# Fitting a minibinder to the loops of a creatininase

A surface made largely of loops poses a problem of desolvation: a binder must displace water from exposed backbone and polar side chains, and offer something in exchange. This site, on a creatininase from Synergistales, mixed such loops with short helical stretches carrying charged residues.

Target sequence: MYLASLTWKKLEEKITEETVALIPLGSVEQHGPLAPLGTDYFIPEEFAKRVEAAYPDKIMVLPTMPYGVCPYHASFPGTIDMGIEILSEVMTRIAMSLMDTGIKKMIFLNGHGGNGPSLDKAALAVYKRGGLAAIVDWWTLAGELNAKWAGGHGAGQETSVMMALKPEWVNMKDFFPANIHHVSDSLQNTHISIVTFEKGSVRIIRDVKDVTSSGAYGGTDAPEDANREWGEEILKGVTEYLIRFIAEYFKVSLSREKN

Starting minibinder: MSFAERLARVDDPEDLALAFYSPELLENVRNPDIVERALEVARRVLAKHPDSREARRIANMLEGALERVRKRKAREAQ

The two are predicted to dock like this:
Amino acid sequence: MYLASLTWKKLEEKITEETVALIPLGSVEQHGPLAPLGTDYFIPEEFAKRVEAAYPDKIMVLPTMPYGVCPYHASFPGTIDMGIEILSEVMTRIAMSLMDTGIKKMIFLNGHGGNGPSLDKAALAVYKRGGLAAIVDWWTLAGELNAKWAGGHGAGQETSVMMALKPEWVNMKDFFPANIHHVSDSLQNTHISIVTFEKGSVRIIRDVKDVTSSGAYGGTDAPEDANREWGEEILKGVTEYLIRFIAEYFKVSLSREKN
Amino acid sequence: MSFAERLARVDDPEDLALAFYSPELLENVRNPDIVERALEVARRVLAKHPDSREARRIANMLEGALERVRKRKAREAQ
């Protein structure tokens, strides 16, 4: 079911103890020269549609929240940063409104890592009111399900999934190799916000334009190697996992809900 | 020491991880000959340490990278 398409009277008739809200959210932010600004919200939105198709009577999909927390990408044009505090308040109020409606189990289907602190706060607020909120970081989950599916920012993983969804919005001809600017000769980046020093990983936060000239930073998923078939594999595999996870999530009892 | 030279020294999962998680990783995975050699090393380490989740993960990541770079190179040769 899609929440926004129901009248309040039809919604009241359809809510049960098993109803789970699915809340897709992402970000509008730079994804290098190949992938569109909406990548982070288009992808969770598609996963939500596929999960809804599997559970049309038990899953209540909310409208996608397109904006997220992305201050480190803001030097690139088109990046829209909500900030941690504003997103936390928005997502908490959405969750509390669902609780007031009688939907006490929910899933934040997250497309962007910067949203994590805000979603943690919202999920804890749900828990303190006797509900339960799961958070799915699809891109991390994809790499855990199959190491071949691992990826970085605006690189082969995300670009490939966007090629499967909206190939007309992916511009492979705009590729150019990034110059990576390490923190120093001895403190070299191994990810957009991580340096590896000896055997340790240390987070060092910089503006993304000072790390990568293109805005993209992949791991094993070079952006120029993006392809539709790989994106389709990821979409299918993550969707199948979510369907199985949600089958077990329906069974979770909220017997701890109290005063 | 180059990525290839570090790989030549690898004999256990910890050394494999140190060689693999390097600043040059993205650049090296663009070269199918380098990726193929790295995959051979990862598979050798995995054969000696079949319970190593890290060696298995690295081998799978390299296998995926090899498949993708070969697909791109084949398209470019058309």

All structures and binding effects described here were computed, not measured. Each step applied several replacements together to the running best. Residues numbered up to 78 belong to the binder, and higher numbers to the target.

## The third and fifth helices

Step 1 combined P23A, E63A, G64D and E67P, which rendered the binder far less potent in the prediction. No reliable bound arrangement emerged. P23 had rested against target H182, Q188 and T190, while E63 and E67 had formed salt bridges with target K148. Removing those acids and putting a proline inside the fifth helix were both plausible liabilities. The starting design was kept.

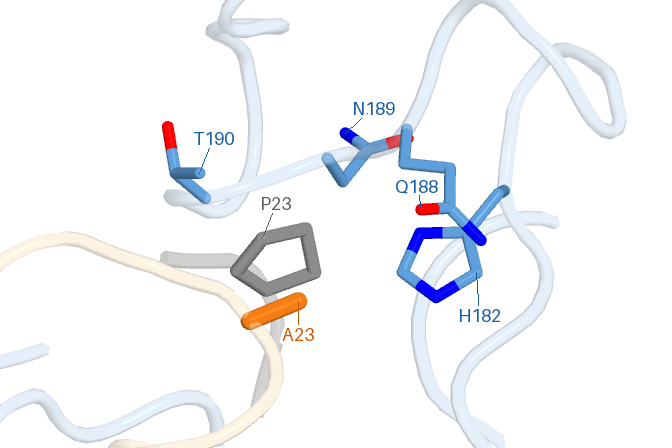
P23A laid onto the starting pose near target H182, Q188, N189 and T190, with the old side chain gray, the new one orange and target residues blue. In every panel, a dashed line is a polar contact in that particular model; the discussion ignores those that don't recur across predictions.

In step 2, the variant with Y21N, V29I, R57E and M61H had lower predicted affinity than the running best. R57 had hydrogen-bonded to the backbone of target G143, a bond that glutamate did not keep. H61 gained a backbone hydrogen bond at A147 but gave up methionine's packing on T220. Contacts at 21 and 29 changed little. The losses may have outweighed the new bond, and the set was dropped.

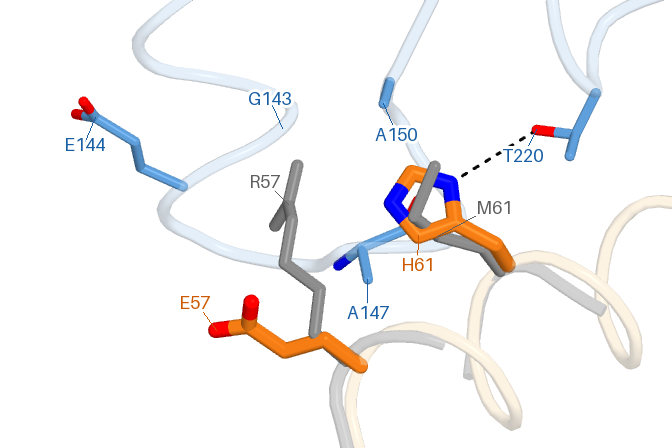
M61H and R57E beside target G143, A147, A150 and T220.

Following P23G, L26F, E27Q and K48E in step 3, predicted binding was enhanced. L26 had only grazed target G218 and G219, whereas F26 packed against both, along with A155, A178, A216, Y217 and P223. Small residues like these can leave room for a flat ring. G23, which has the backbone NH that proline lacks, formed a main-chain hydrogen bond with target N189. Q27 bonded to the backbone of I180, while E48 stayed off the interface. All four were carried forward, their separate contributions unresolved.

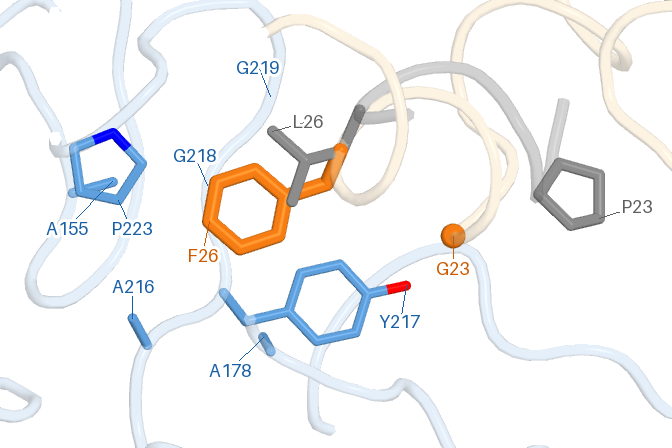
L26F and P23G with target A155, A178, A216 to G219 and P223.

In step 4, grafting Y21W, S22D, F26W and E67L onto the running best greatly loosened its predicted grip. The variant had no dependable pose, so its contacts could not be read. Tryptophan may have been too large for the space F26 filled, but Y21's packing on target T190 and E67's salt bridge with K148 were also at stake. Nothing was retained.

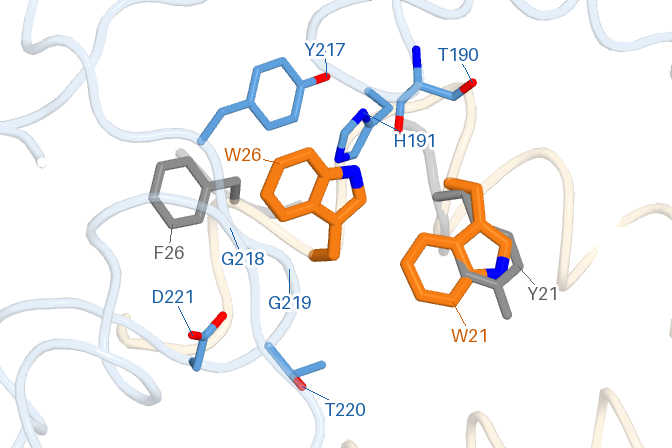
F26W and Y21W laid onto the running best's pose near target T190 and Y217 to D221.

## The target's T196 and A147 patches

Step 5, with R6E, E14K, L18K and E24N, was predicted to be a neutral change. Reversing the charge at 14 removed a salt bridge with target K199, and K18 packed on T196 where leucine had met K199. N24 gained a hydrogen bond to H182, and position 6 still only brushed Q188. Either the changes offset each other or these contacts mattered little. The running best stood.

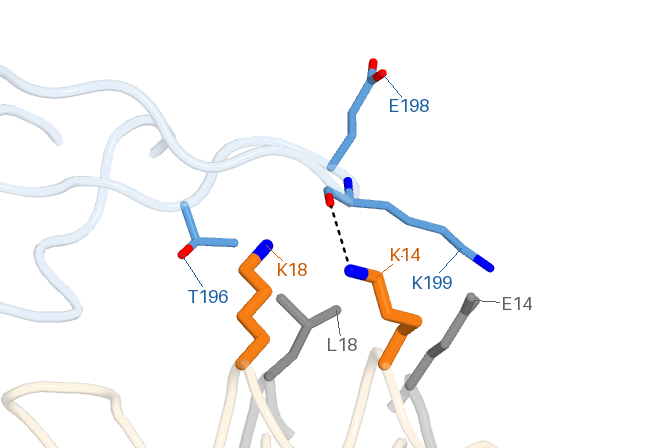
L18K and E14K beside target T196, E198 and K199.

Step 6 introduced F20I, L25F, N60Q and M61Q, making the binder more potent by prediction. I20 largely withdrew from target T220, while F25 settled onto it. Q60 reached A147, and Q61 extended methionine's contact with A147 to include A150 and T220. Glutamine, with its methylenes and polar tip, may suit a shallow patch near water. Binder G23 also gained a backbone hydrogen bond with target Y217. This set joined the running best.

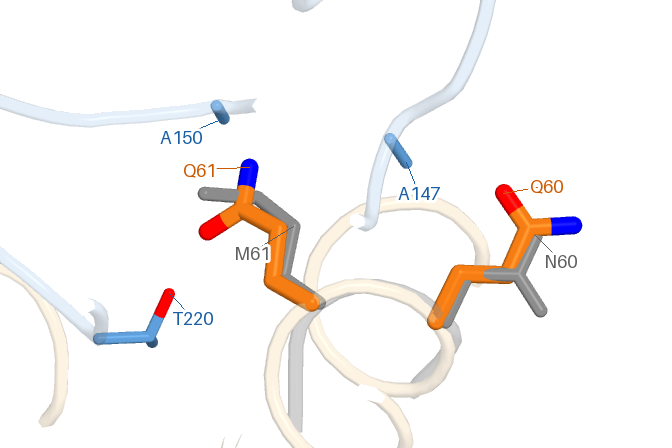
M61Q and N60Q against target A147, A150 and T220.

## The loop from A216 to T220 and its surroundings

For step 7, the variant carrying F26L, E63N, A65Q and R75K showed much lower computed affinity. L26 touched target I180, Y217 and G219 but lost the ring's reach to A155, A178, A216, G218 and P223. The bonds from G23 to Y217 and from Q27 to I180 also disappeared, although Q65 gained one to D225. Positions 63 and 75 had been marginal contacts, so the smaller residue at 26 seemed the likeliest cause. The variant was discarded.

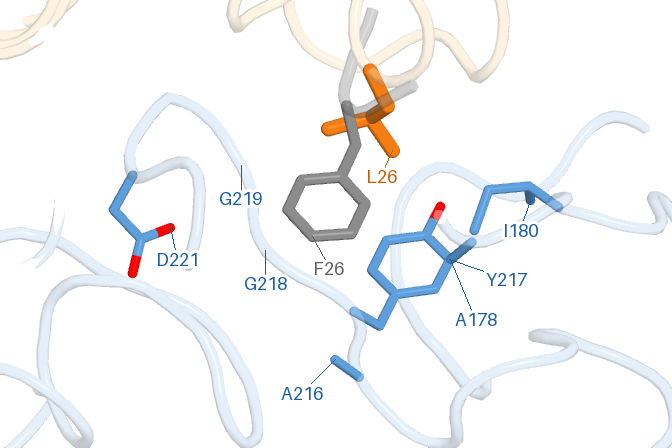
F26L among target A178, I180 and A216 to G219.

After L18E, Y21N, F26M and R68H in step 8, predicted binding was sharply reduced. No convincing complex was obtained. Methionine lacks the broad face of F26, and histidine was probably too short to reproduce R68's hydrogen bonds to the backbone of target K148 and T220. L18's packing on T196 was a further possible loss, whereas Y21 had made only glancing contacts. None was adopted.

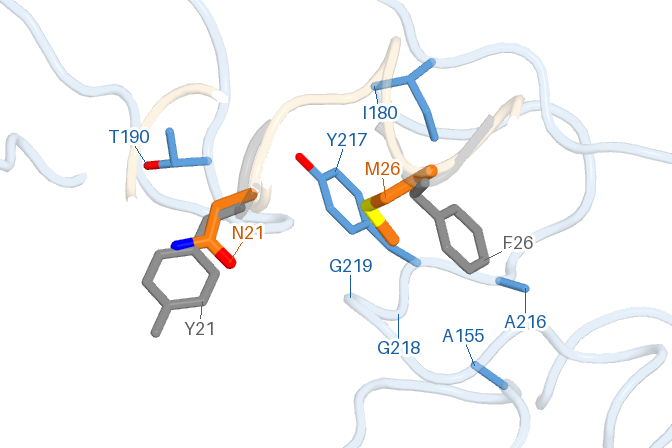
F26M and Y21N laid onto the running best's pose near target A155, I180, T190 and A216 to G219.

Adding E14L, G23N, Q61M and E67L in step 9 weakened the modelled grip considerably. N23 packed on target I180 and H182 in place of glycine's backbone bond to Y217, and F26 lost touch with A155 and A216. A side chain at 23 may have displaced the third helix. M61 no longer reached A150, L14 could not form the K199 salt bridge, and L67 made no lasting contact. The running best was unchanged.

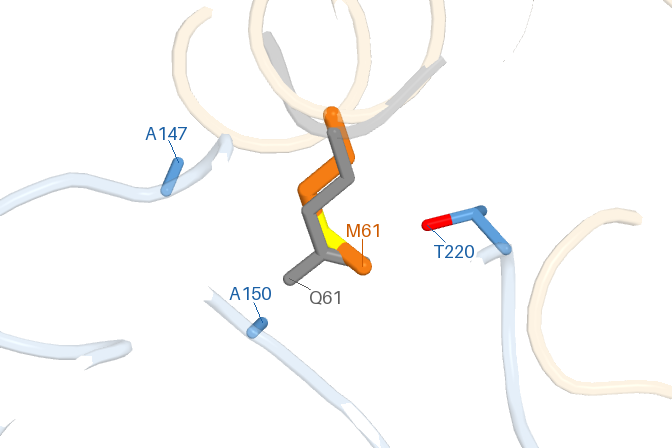
Q61M beside target A147, A150 and T220.

Step 10 brought G23L, Q60W, A65T and R68Q, in sum a large predicted setback. The binding mode could not be established. Larger side chains arrived where G23 had approached target Y217, Q60 had met A147 and A65 had lain against T220. Glutamine also offered less reach than R68, which had bonded to target backbone and packed on D225 and W230. Any of these could have contributed, and all were dropped.

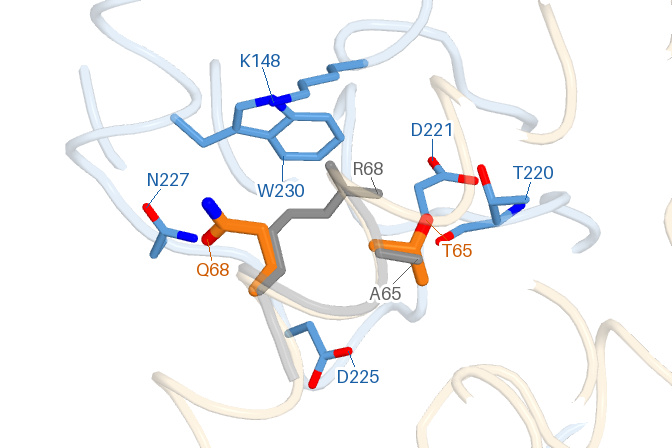
R68Q and A65T laid onto the running best's pose near target K148, T220, D225 and W230.

## The rim around H182, T190 and D225

In step 11, D11E, Y21R, E54Q and V69A left the binder about equally potent in the prediction. R21 packed on target T190 and made a backbone hydrogen bond with Y217, while A69 surrendered most of valine's contact with D225. Positions 11 and 54 remained away from the target. A small gain may have balanced a small loss, and the running best was kept.

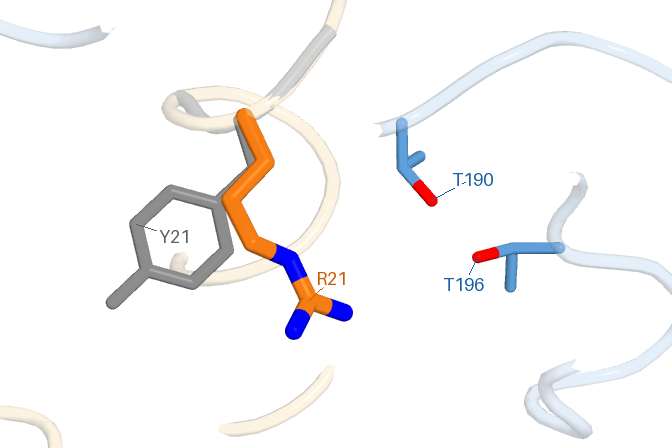
Y21R near target T190 and T196.

The step 12 variant, L18R, G23S, Q61L and R75E, had far lower predicted affinity. S23 hydrogen-bonded to target H182 but lost the backbone bond to Y217. Binder F26 slipped off A155 and Q27 lost its bond to I180, suggesting that even serine disturbed the third helix. L61 missed A150, R18 left T196 and merely skimmed E198, and E75 made no stable contact. The set was rejected.

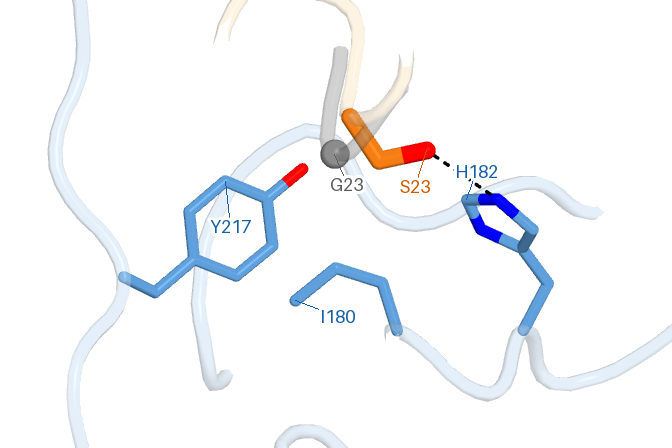
G23S with target I180, H182 and Y217.

Following L18R, E24D, N31D and V69K in step 13, modelled binding was stronger. This time R18 kept leucine's packing on target T196 and hydrogen-bonded to the backbone of E198, so it was unlikely to explain step 12 alone. D24 bonded to H182, which the longer glutamate had not steadily engaged. K69 added a salt bridge to valine's packing on D225, and D31 made no contact. These gains apparently outweighed losses that included E14's salt bridge with K199. All four were carried forward.

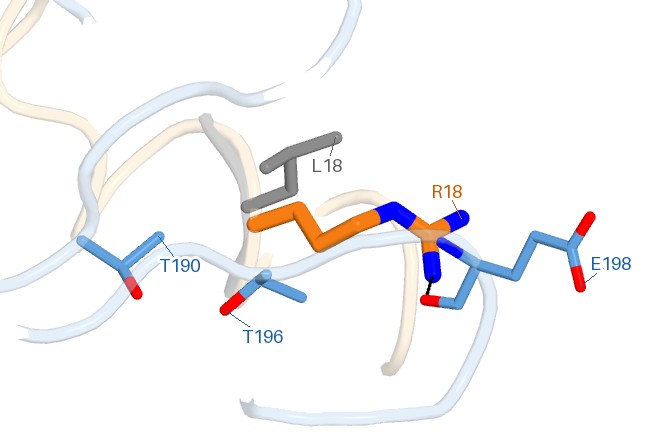
L18R beside target T190, T196 and E198.

## Across the whole site

In step 14, grafting on D24Q, F25Q, R57F and K69Y markedly loosened the predicted grip. Q24 moved from target H182 to I180, Q25 abandoned G219 and T220, and Y69 lost the D225 salt bridge. F57 packed on G143, A147 and A150 but could not supply arginine's hydrogen bond. Binder G23 also lost its bonds to N189 and Y217. New backbone bonds from Y21 and S22 evidently did not compensate, and the set was dropped.

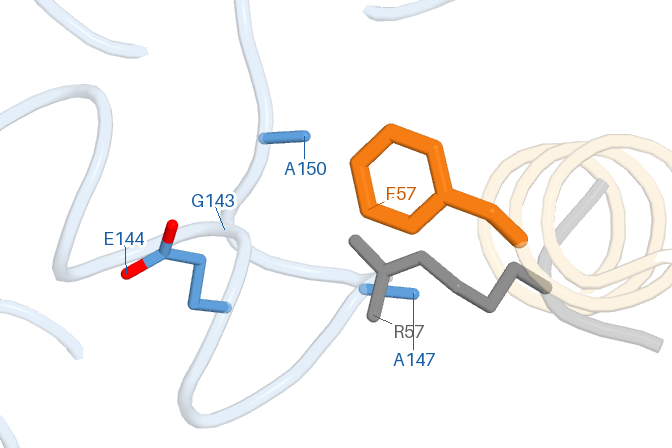
R57F against target G143, E144, A147 and A150.

Step 15, with R6H, F26Q, Q27W and R30M, amounted to a predicted setback. Q26 hydrogen-bonded to the backbone of target G218 but covered much less of the pocket than phenylalanine. W27 spread over P177 to N179 and bonded to A178 instead of I180, perhaps softening the loss. H6 lost the bond to Q188, M30 left P177, and binder F25 came off G219 and T220. These replacements were not kept.

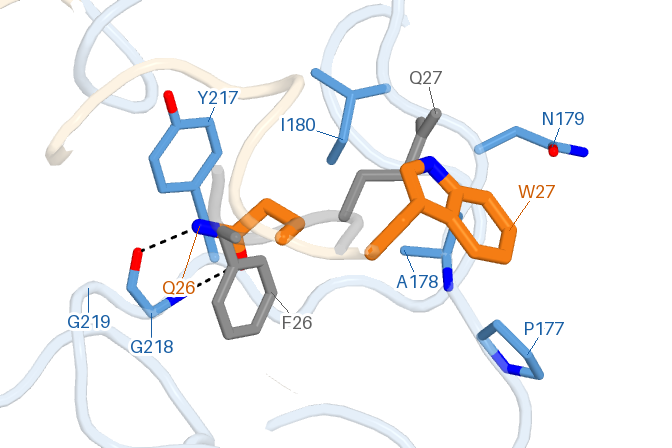
F26Q and Q27W with target P177 to I180 and Y217 to G219.

## What the site favors

The best design came from step 13 and held the replacements of steps 3, 6 and 13. It was predicted to bind far better than the start, with a confidently modelled interface.

Final minibinder: MSFAERLARVDDPEDLARAIYSGDFFQNVRDPDIVERALEVARRVLAEHPDSREARRIAQQLEGALERKRKRKAREAQ

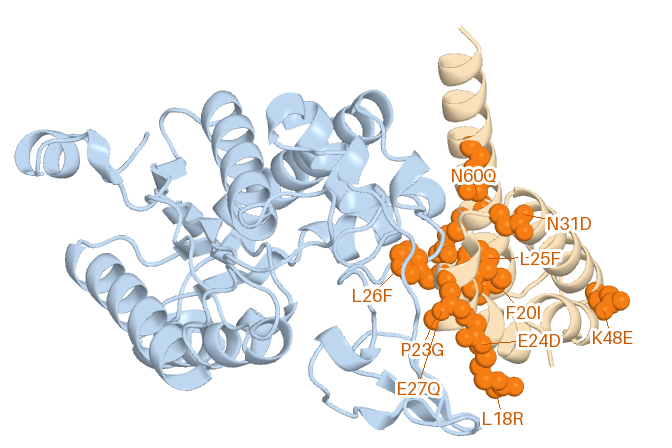
The final complex, with the target pale blue, the binder pale orange and side chains that differ from the start as orange spheres.

No replacement was tested alone, so these preferences are inferences. On the third helix, the predictions favor phenylalanine at 26, against target A155, A178, A216 to G219 and P223, and glycine at 23, bonding through its backbone to N189 and Y217. Around them they favor a short acid at 24 for H182, an aromatic ring at 25 for G219 and T220, and glutamine at 27 for the I180 backbone.

On the fifth helix, they favor arginines at 57 and 68 as donors to target backbone, glutamines at 60 and 61 over A147, and a small residue at 65 against T220. Charges are best matched, with E67 facing target K148, and K69 and R72 facing D225.

The predictions argue against adding a side chain at 23, exchanging F26 for a larger, aliphatic or polar residue, or removing R57 or R68. Every variant that did so fared worse, even when it made new contacts.